How does an antibody grip a surface where greasy side chains, charged groups and exposed backbone lie side by side? Burying hydrocarbon is favorable, but every polar group stripped of water needs a new partner. Our target is the large ribosomal subunit protein bL21 from Candidatus Levybacteria.

Target sequence: MEYAVVKLGGRQYKVSMGSIIEIDRISIKKDEEVILDDVLLWVSDGQVKIGKPILPNIKIKAKVIDHIKGDKIKVAKFKSKVRYRRAMGFRPLFTKLEIKKIEISPSDVKSIKSKKPLAKTK

The starting antibody Fv: VH: QVQLVESGPGLVQPSQSLSITCTVSGFSGTSYEDHWVRQSPGKGLEWLGVIWKDGITNYNAAFISRLSITKDNSKSQVFFKMNSLQPNDTAVYYCDRRDRFNPGENYWGQGTLVTVSA VL: DVLMTQSPLSLPVSLGDQASISCRSSQTLLNLDGNIKLEWYLQKPGQSPKLLIYKVSNRAYGVPDRFSGSGSGTDFTLKISRVEAEDLGVYYCFQDLLNIYTFGGGTKLEIK

The two are predicted to dock like this:
């Protein structure tokens, strides 16, 4: 199982391949692909990599699939015992992103470390 | 002023290893990455790999089995090592420092020619 | 992997002409922050590559205003409004978004 945690607009999102997330509206067209690069954490099959604060070798490709309005919420001011008699309608603006791929660039000083067997034999 | 200087052997025999040192002077940035790029005679630029300030590396997949990039921050040096050279590895080898916070500025060495004899 | 395809491979011009060089990436270079990680380089004979344009359209320090970059998503253009002799050389587009850096194949700008 593979997932990552990304930071977007002050919030954190746990994502894996095919996840759909709703973020605050962005001005990128529907069907455009975008890169998410503020990756804080990556987890795969018992491996964990934690950013300091980010993992620069991990990028996430996503697609803008829709721009939506959230559920209508009540915006009101209160004074004394009288509520504002007409609640003003406000629908927060969101963008839906579909996670298409988690790209991990190989980090490789390991090939040097793993090629020292002679000290162990005999 | 920022200066990068590659120092390498010039001539390498087939199947031997190549070692190049990039020495950086005059750089005062705090967030940077060092790239290695080569150019075969009469051909385009080919990216080989990168090392970030914190020692994380990434390599071109075609070279990952024989390439190692390391560094010594106290000496402002980056080390490039490539094993098992063949004549088609003949190229000018460059180091290039990129400042993550100043994307309009990057710094290239003059390059060093490495010839692998036939 | 990202592929960067330049056209034309060779562009003969007369001095004073306008020149236009195209670059296409095999996938988006658009970051969520709205920046597009596309650069243009010039390599003159016997010299190291030199940055001309970063983030599609921003001129690097000391680059004359006759150079301009444009494009979006996957299609990018470098224009030179009036070619001068010092502009001759090989132009490369470059991407660094996916931690796998890719140069285009190059476009040689040369005199007719």
């Amino acid at each position: 199982m593979e997932y990552a945690v990304v930071k977007l607009g002050g919030r954190q999102y746990k994502v894996s391949m095919g996840s759909i997330i709703e973020i605050d509206r962005i001005s990128i067209k529907k069907d455009e692909e975008v890169i998410l690069d503020d990756v804080l954490l990556w987890v795969s099959d018992g491996q964990v990599k934690i950013g300091k604060p980010i993992l620069p070798n991990i990028k996430i490709k996503a697609k803008v699939i829709d721009h939506i309005k959230g559920d209508k919420i009540k915006v009101a001011k209160f004074k004394s015992k009288v509520r504002y008699r007409r609640a003003m309608g406000f629908r927060p603006l969101f963008t839906k992103l579909e996670i298409k791929k988690i790209e991990i660039s190989p980090s490789d000083v390991k090939s040097i470390k793993s090629k020292k067997p002679l000290a162990k034999t005999k | 002023q920022v200066q990068l200087v590659e120092s390498g052997p010039g001539l390498v025999q087939p199947s031997q290893s190549l070692s190049i040192t990039c020495t950086v002077s005059g750089f005062s940035g705090t967030s940077y990455e060092d790239h290695w790029v080569r150019q075969s005679p009469g051909k385009g630029l080919e990216w080989l790999g990168v090392i970030w300030k914190d020692g994380i590396t990434n390599y071109n997949a075609a070279f990952i089995s024989r390439l190692s990039i390391t560094k010594d921050n106290s000496k402002s040096q980056v080390f490039f090592k490539m094993n098992s050279l063949q004549p088609n590895d003949t190229a000018v080898y460059y180091c290039d420092r990129r400042d993550r916070f100043n994307p309009g500025e990057n710094y290239w060495g003059q390059g060093t020619l490495v010839t692998v004899s036939a | 992997d990202v592929l960067m395809t330049q056209s034309p491979l060779s562009l003969p011009v007369s001095l004073g002409d306008q020149a236009s060089i195209s670059c296409r990436s095999s996938q988006t270079l658009l970051n969520l922050d709205g920046n597009i990680k596309l650069e243009w380089y010039l390599q003159k004979p016997g010299q190291s590559p030199k940055l001309l344009i970063y983030k599609v359209s921003n001129r690097a320090y000391g680059v004359p205003d006759r150079f301009s970059g444009s494009g979006s998503g996957t299609d990018f253009t470098l224009k030179i409004s009036r070619v001068e002799a010092e502009d001759l050389g090989v132009y490369y587009c470059f991407q660094d978004l996916l931690n796998i850096y890719t140069f285009g194949g190059g476009t040689k700008l040369e005199i007719k």

Residues are numbered sequentially along each chain, with the antibody's marked VH or VL. All structures and effects here are computed, from predicted models judged at the interface, rather than measured. Each mutant is compared with the parent sequence, the best design up to that point.

Q: What does VL N99Y, in CDR-L3, do?

A: Predicted binding is essentially unchanged. The asparagine lies against target N57 and K59. The tyrosine mutant cannot be placed reliably, so we cannot say what the ring touches. We keep asparagine.

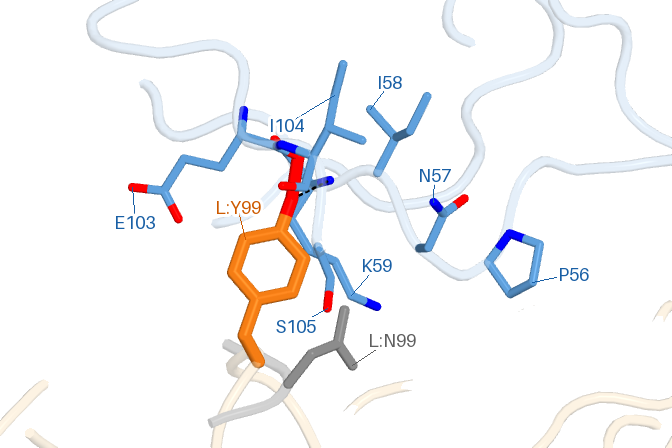
VL N99Y near target N57, K59 and S105, with the old side chain gray, the new one orange and target residues blue. Dashes in these pictures mark polar contacts in a single prediction; some don't hold up in repeat predictions, and the text doesn't count them.

Q: And VH W52M, in CDR-H2?

A: The modelled interaction holds level. Tryptophan only grazes target P56, so there may be little to lose, though the methionine model is too uncertain to confirm this. Tryptophan stays.

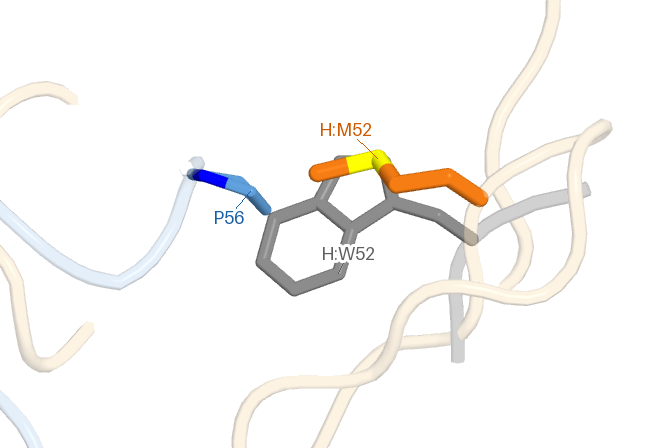
VH W52M beside target P56.

Q: What if we swap isomers in CDR-L1, with VL L32I?

A: This is predicted to strengthen binding greatly. Leucine sits among target L8, I23, V34 and L36, with a backbone-to-backbone hydrogen bond to target I35. Isoleucine keeps that bond, trades target I23 for I26 and reaches target L97, while the antibody settles into a new position. Branching closer to the backbone may suit both this hydrophobic cluster and strand-like pairing. The mutant becomes the parent sequence.

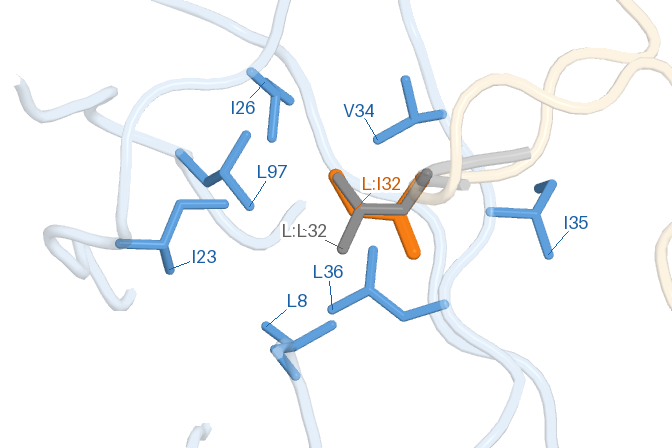
VL L32I among target L8, I23, I26, V34, I35, L36 and L97.

Q: How does a charge fare in CDR-H2, with VH I56E?

A: The modelled interaction gets weaker. Isoleucine rests against target P56 and N57. Glutamate forms a salt bridge with target K49 and a hydrogen bond to N57, but leaves P56. Those polar bonds probably fail to repay the lost nonpolar contact and the cost of desolvating a carboxylate. We keep isoleucine.

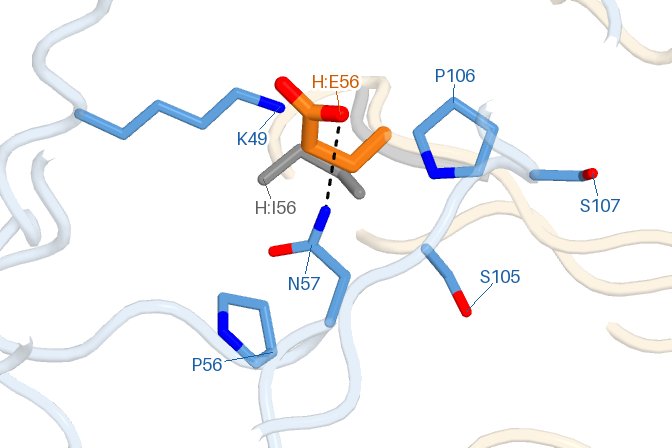
VH I56E with target K49, P56 and N57.

Q: What about VL N31S and VL I32K together, in CDR-L1?

A: The pair is predicted to weaken binding severely. In the parent sequence, VL N31 hydrogen-bonds to target D37 and the I35 backbone, while VL I32 occupies the hydrophobic cluster. The mutant has no trustworthy placement. Lysine's charge is a plausible misfit there, but serine could contribute too. Both are dropped.

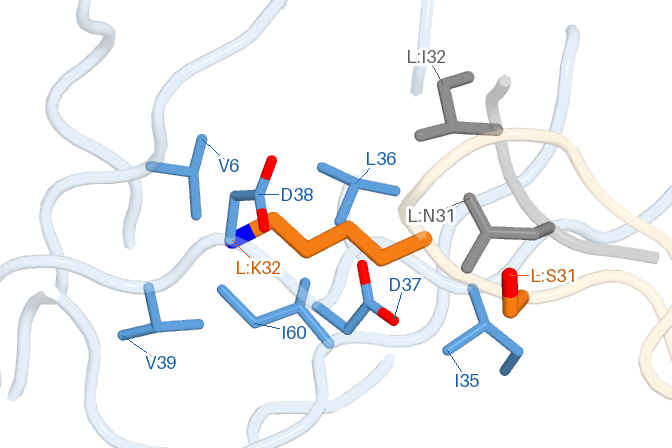
VL N31S and I32K, overlaid on the parent sequence's pose, near target I35, L36 and D37.

Q: What happens with an aromatic ring in CDR-L1, VL L30F?

A: Predicted binding becomes much weaker. Leucine touches target I28 and V34 and shares a backbone hydrogen bond with target I35. Phenylalanine retains all this and adds target E32; elsewhere, new contacts include a salt bridge from VL D96 to target K59. The contacts do not explain the loss, though the ring may fit awkwardly. Leucine stays.

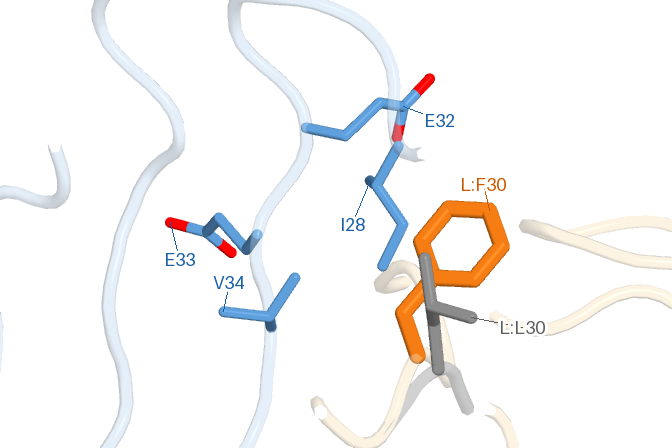
VL L30F with target I28, E32 and V34.

Q: Suppose we combine VH D54K, in CDR-H2, with VL N31T?

A: The modelled interaction weakens. VH D54 only brushes target I54, and lysine finds no lasting partner. Threonine loses asparagine's hydrogen bonds to target I35 and D37. The antibody moves, gaining light-chain contacts with target I35 and K59 but losing CDR-H2 contacts with N57 and S105. The missing hydrogen bonds are a likely cause, although neither change is tested alone. We take neither.

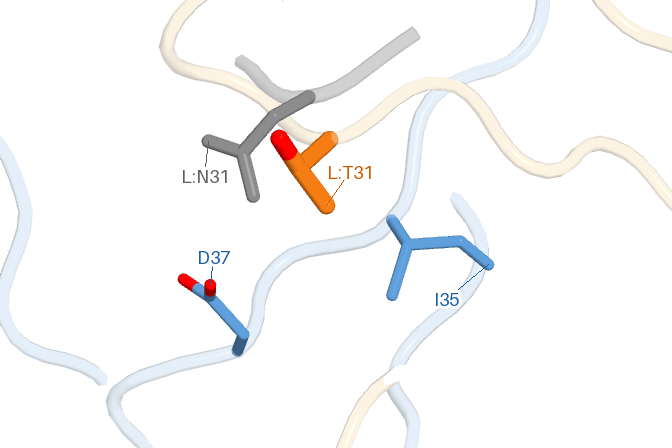
VL N31T beside target I35 and D37.

Q: What follows from VL G34L, also in CDR-L1?

A: It is predicted to weaken binding sharply. Glycine just skims target I28, and the leucine mutant cannot be docked with any certainty. The loop may need glycine's backbone freedom, or may lack room for a side chain. Glycine remains.

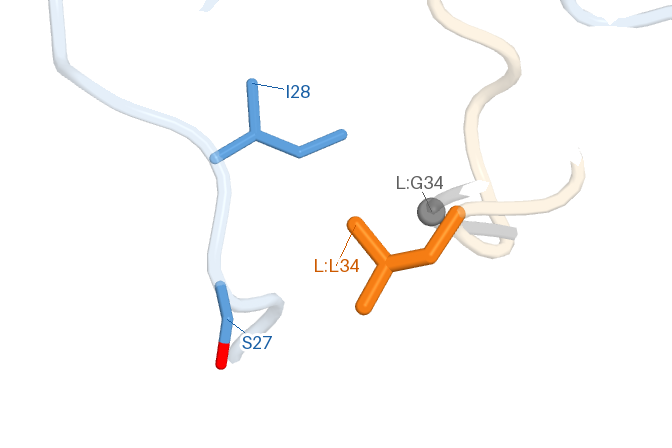
VL G34L near target S27 and I28.

Q: How does VL L97I, in CDR-L3, compare?

A: The modelled interaction gets stronger. Both isomers lean on target I35, while the mutant loses a salt bridge from VL K37 to target D37 and the contact of VL N99 with target K59. A better shape match to I35 is possible, but the contacts leave the gain unexplained. This is the new parent sequence.

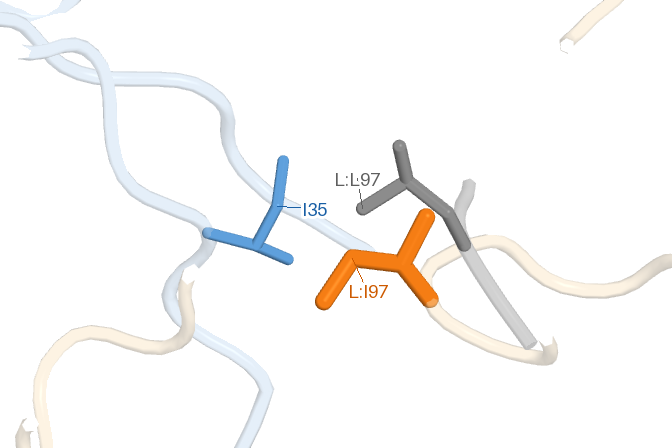
VL L97I against target I35.

Q: What of VH N58L, in CDR-H2, with VL Q27K, in CDR-L1?

A: Together they are predicted to weaken binding. Leucine keeps asparagine's contact with target S105 and adds N57. Glutamine's hydrogen bond to target K61 disappears, and lysine, perhaps repelled by the like charge, gains no stable contact. The VL K37 salt bridge returns, but VH W52 and VL N99 lose interactions with target N57. Either change could be responsible, and both are set aside.

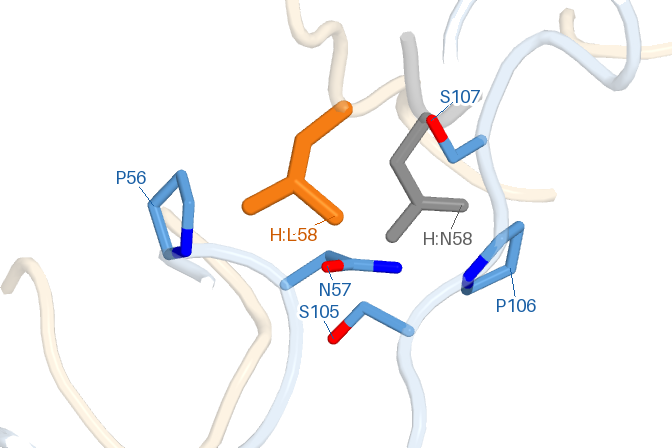
VH N58L with target N57 and S105.

Q: And VH D54V with VH N58A, both in CDR-H2?

A: This pair is predicted to strengthen binding. Aspartate has no consistent partner, and valine only glances off target K52. Alanine still meets target S105. Nearby, VH Y59 gains a backbone hydrogen bond with target P106, and framework residue VH I64 reaches target V109, although VL I32 loses touch with target L97. The heavy chain may sit more snugly, but neither change can be credited alone. Both enter the parent sequence.

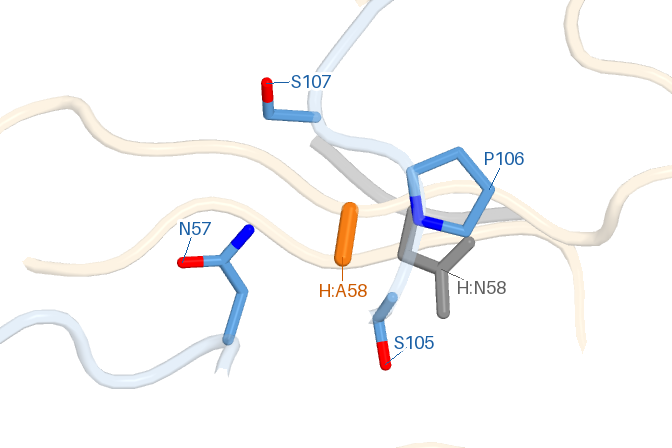
VH N58A with target N57, S105, P106 and S107.

Q: What does VL L98Y do in CDR-L3?

A: Predicted binding hardly moves. Leucine contacts target I35 and K59, tyrosine only I35. Covering I35 may be what matters here, and either residue can do it. Leucine is retained.

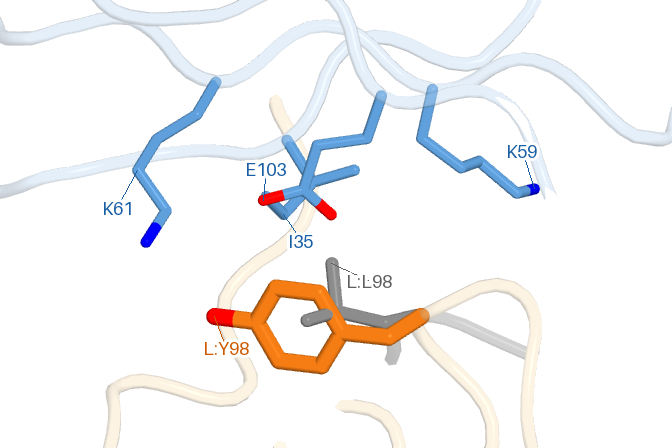
VL L98Y with target I35, K59, K61 and E103.

Q: What about a small polar residue in CDR-L1, VL L30S?

A: The modelled interaction gets far weaker. The backbone bond to target I35 survives, but serine gives up leucine's contacts with target I28 and V34, and VL I32 exchanges target I26 for I23. Backbone pairing apparently needs hydrophobic support. We keep leucine.

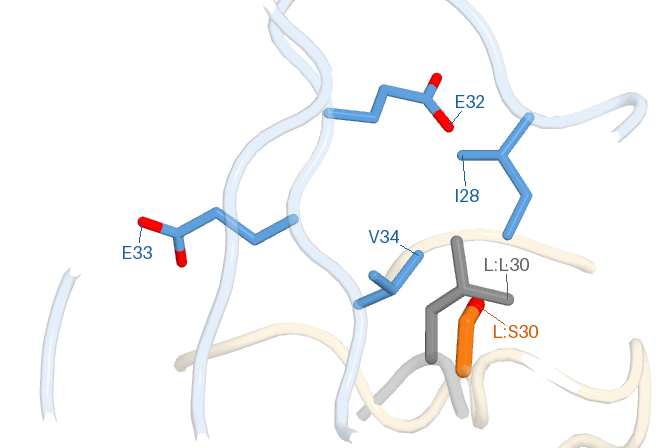
VL L30S near target I28 and V34.

Q: How does VH I56F fare in CDR-H2?

A: The modelled interaction is about the same. Phenylalanine keeps target P56 and exchanges N57 for G51, K52 and L55. Meanwhile VH T57 loses its hydrogen bond to the target S107 backbone, and VH I64 leaves target V109. Gains and losses may cancel, and isoleucine stays.

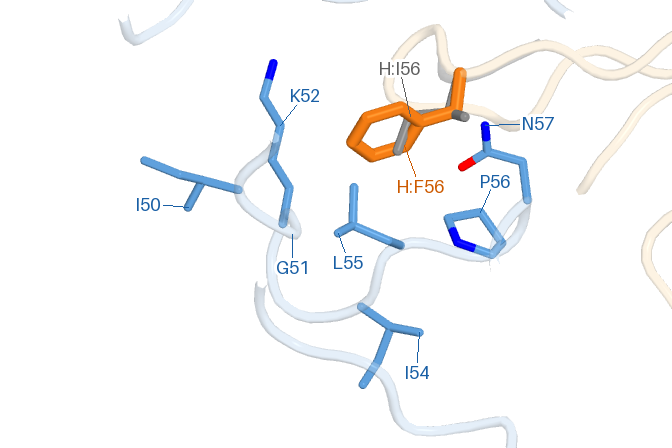
VH I56F with target G51, K52, L55, P56 and N57.

Q: And VL L30I, in CDR-L1?

A: Predicted binding shows no real difference. Isoleucine preserves leucine's contacts with target I28 and V34 and the backbone bond to I35, though contacts with target I26 and S107 lapse elsewhere. Taken with phenylalanine and serine, this suggests a preference for a medium-sized aliphatic side chain. The parent sequence stands.

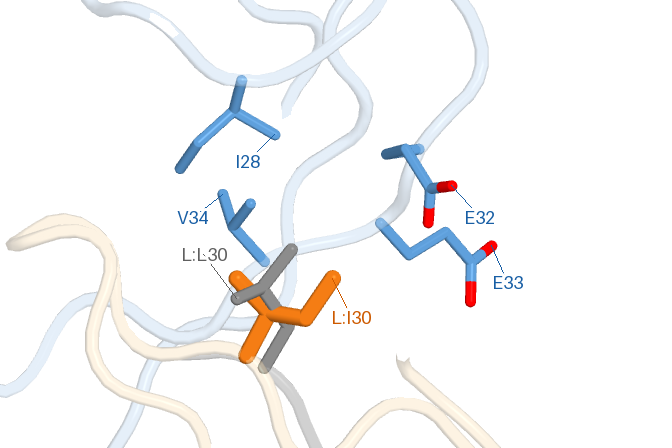
VL L30I with target I28 and V34.

The best design carries VL L32I, VL L97I, VH D54V and VH N58A. Its interface is modelled with confidence, and it is predicted to bind far more strongly than the starting antibody.

Final sequence: VH: QVQLVESGPGLVQPSQSLSITCTVSGFSGTSYEDHWVRQSPGKGLEWLGVIWKVGITAYNAAFISRLSITKDNSKSQVFFKMNSLQPNDTAVYYCDRRDRFNPGENYWGQGTLVTVSA VL: DVLMTQSPLSLPVSLGDQASISCRSSQTLLNIDGNIKLEWYLQKPGQSPKLLIYKVSNRAYGVPDRFSGSGSGTDFTLKISRVEAEDLGVYYCFQDILNIYTFGGGTKLEIK

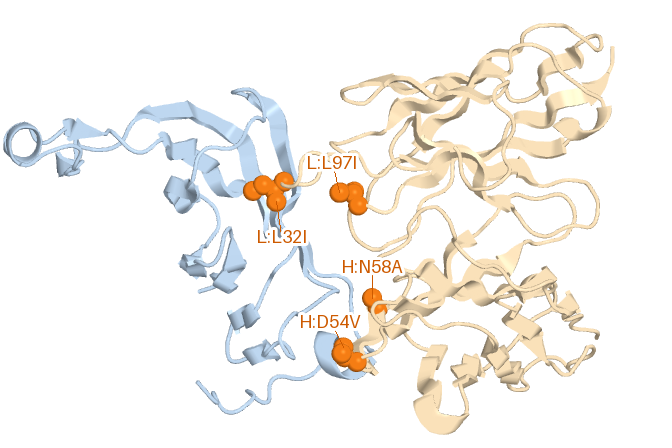
The whole final complex, with the target pale blue, the antibody pale orange and side chains that differ from the start as orange spheres.

So what does this target want? The predictions favor a CDR-L1 that pairs its backbone with target I35 and supports that pairing with aliphatic side chains: leucine or isoleucine at VL 30, against target I28 and V34, and isoleucine at VL 32, among target L8, I26, V34 and L36. They favor glycine at VL 34 and, less certainly, asparagine at VL 31 for target D37. The side chain of target I35 is well served by isoleucine at VL 97 and leucine or tyrosine at VL 98.

On the heavy chain, the models favor a nonpolar residue at VH 56 over target P56, and the pairing of VH V54 with A58, which accompanies backbone hydrogen bonding to target P106 and S107. They argue against serine or phenylalanine at VL 30, leucine at VL 34, glutamate at VH 56 and probably lysine at VL 32. An added contact or salt bridge is not enough by itself to improve predicted binding.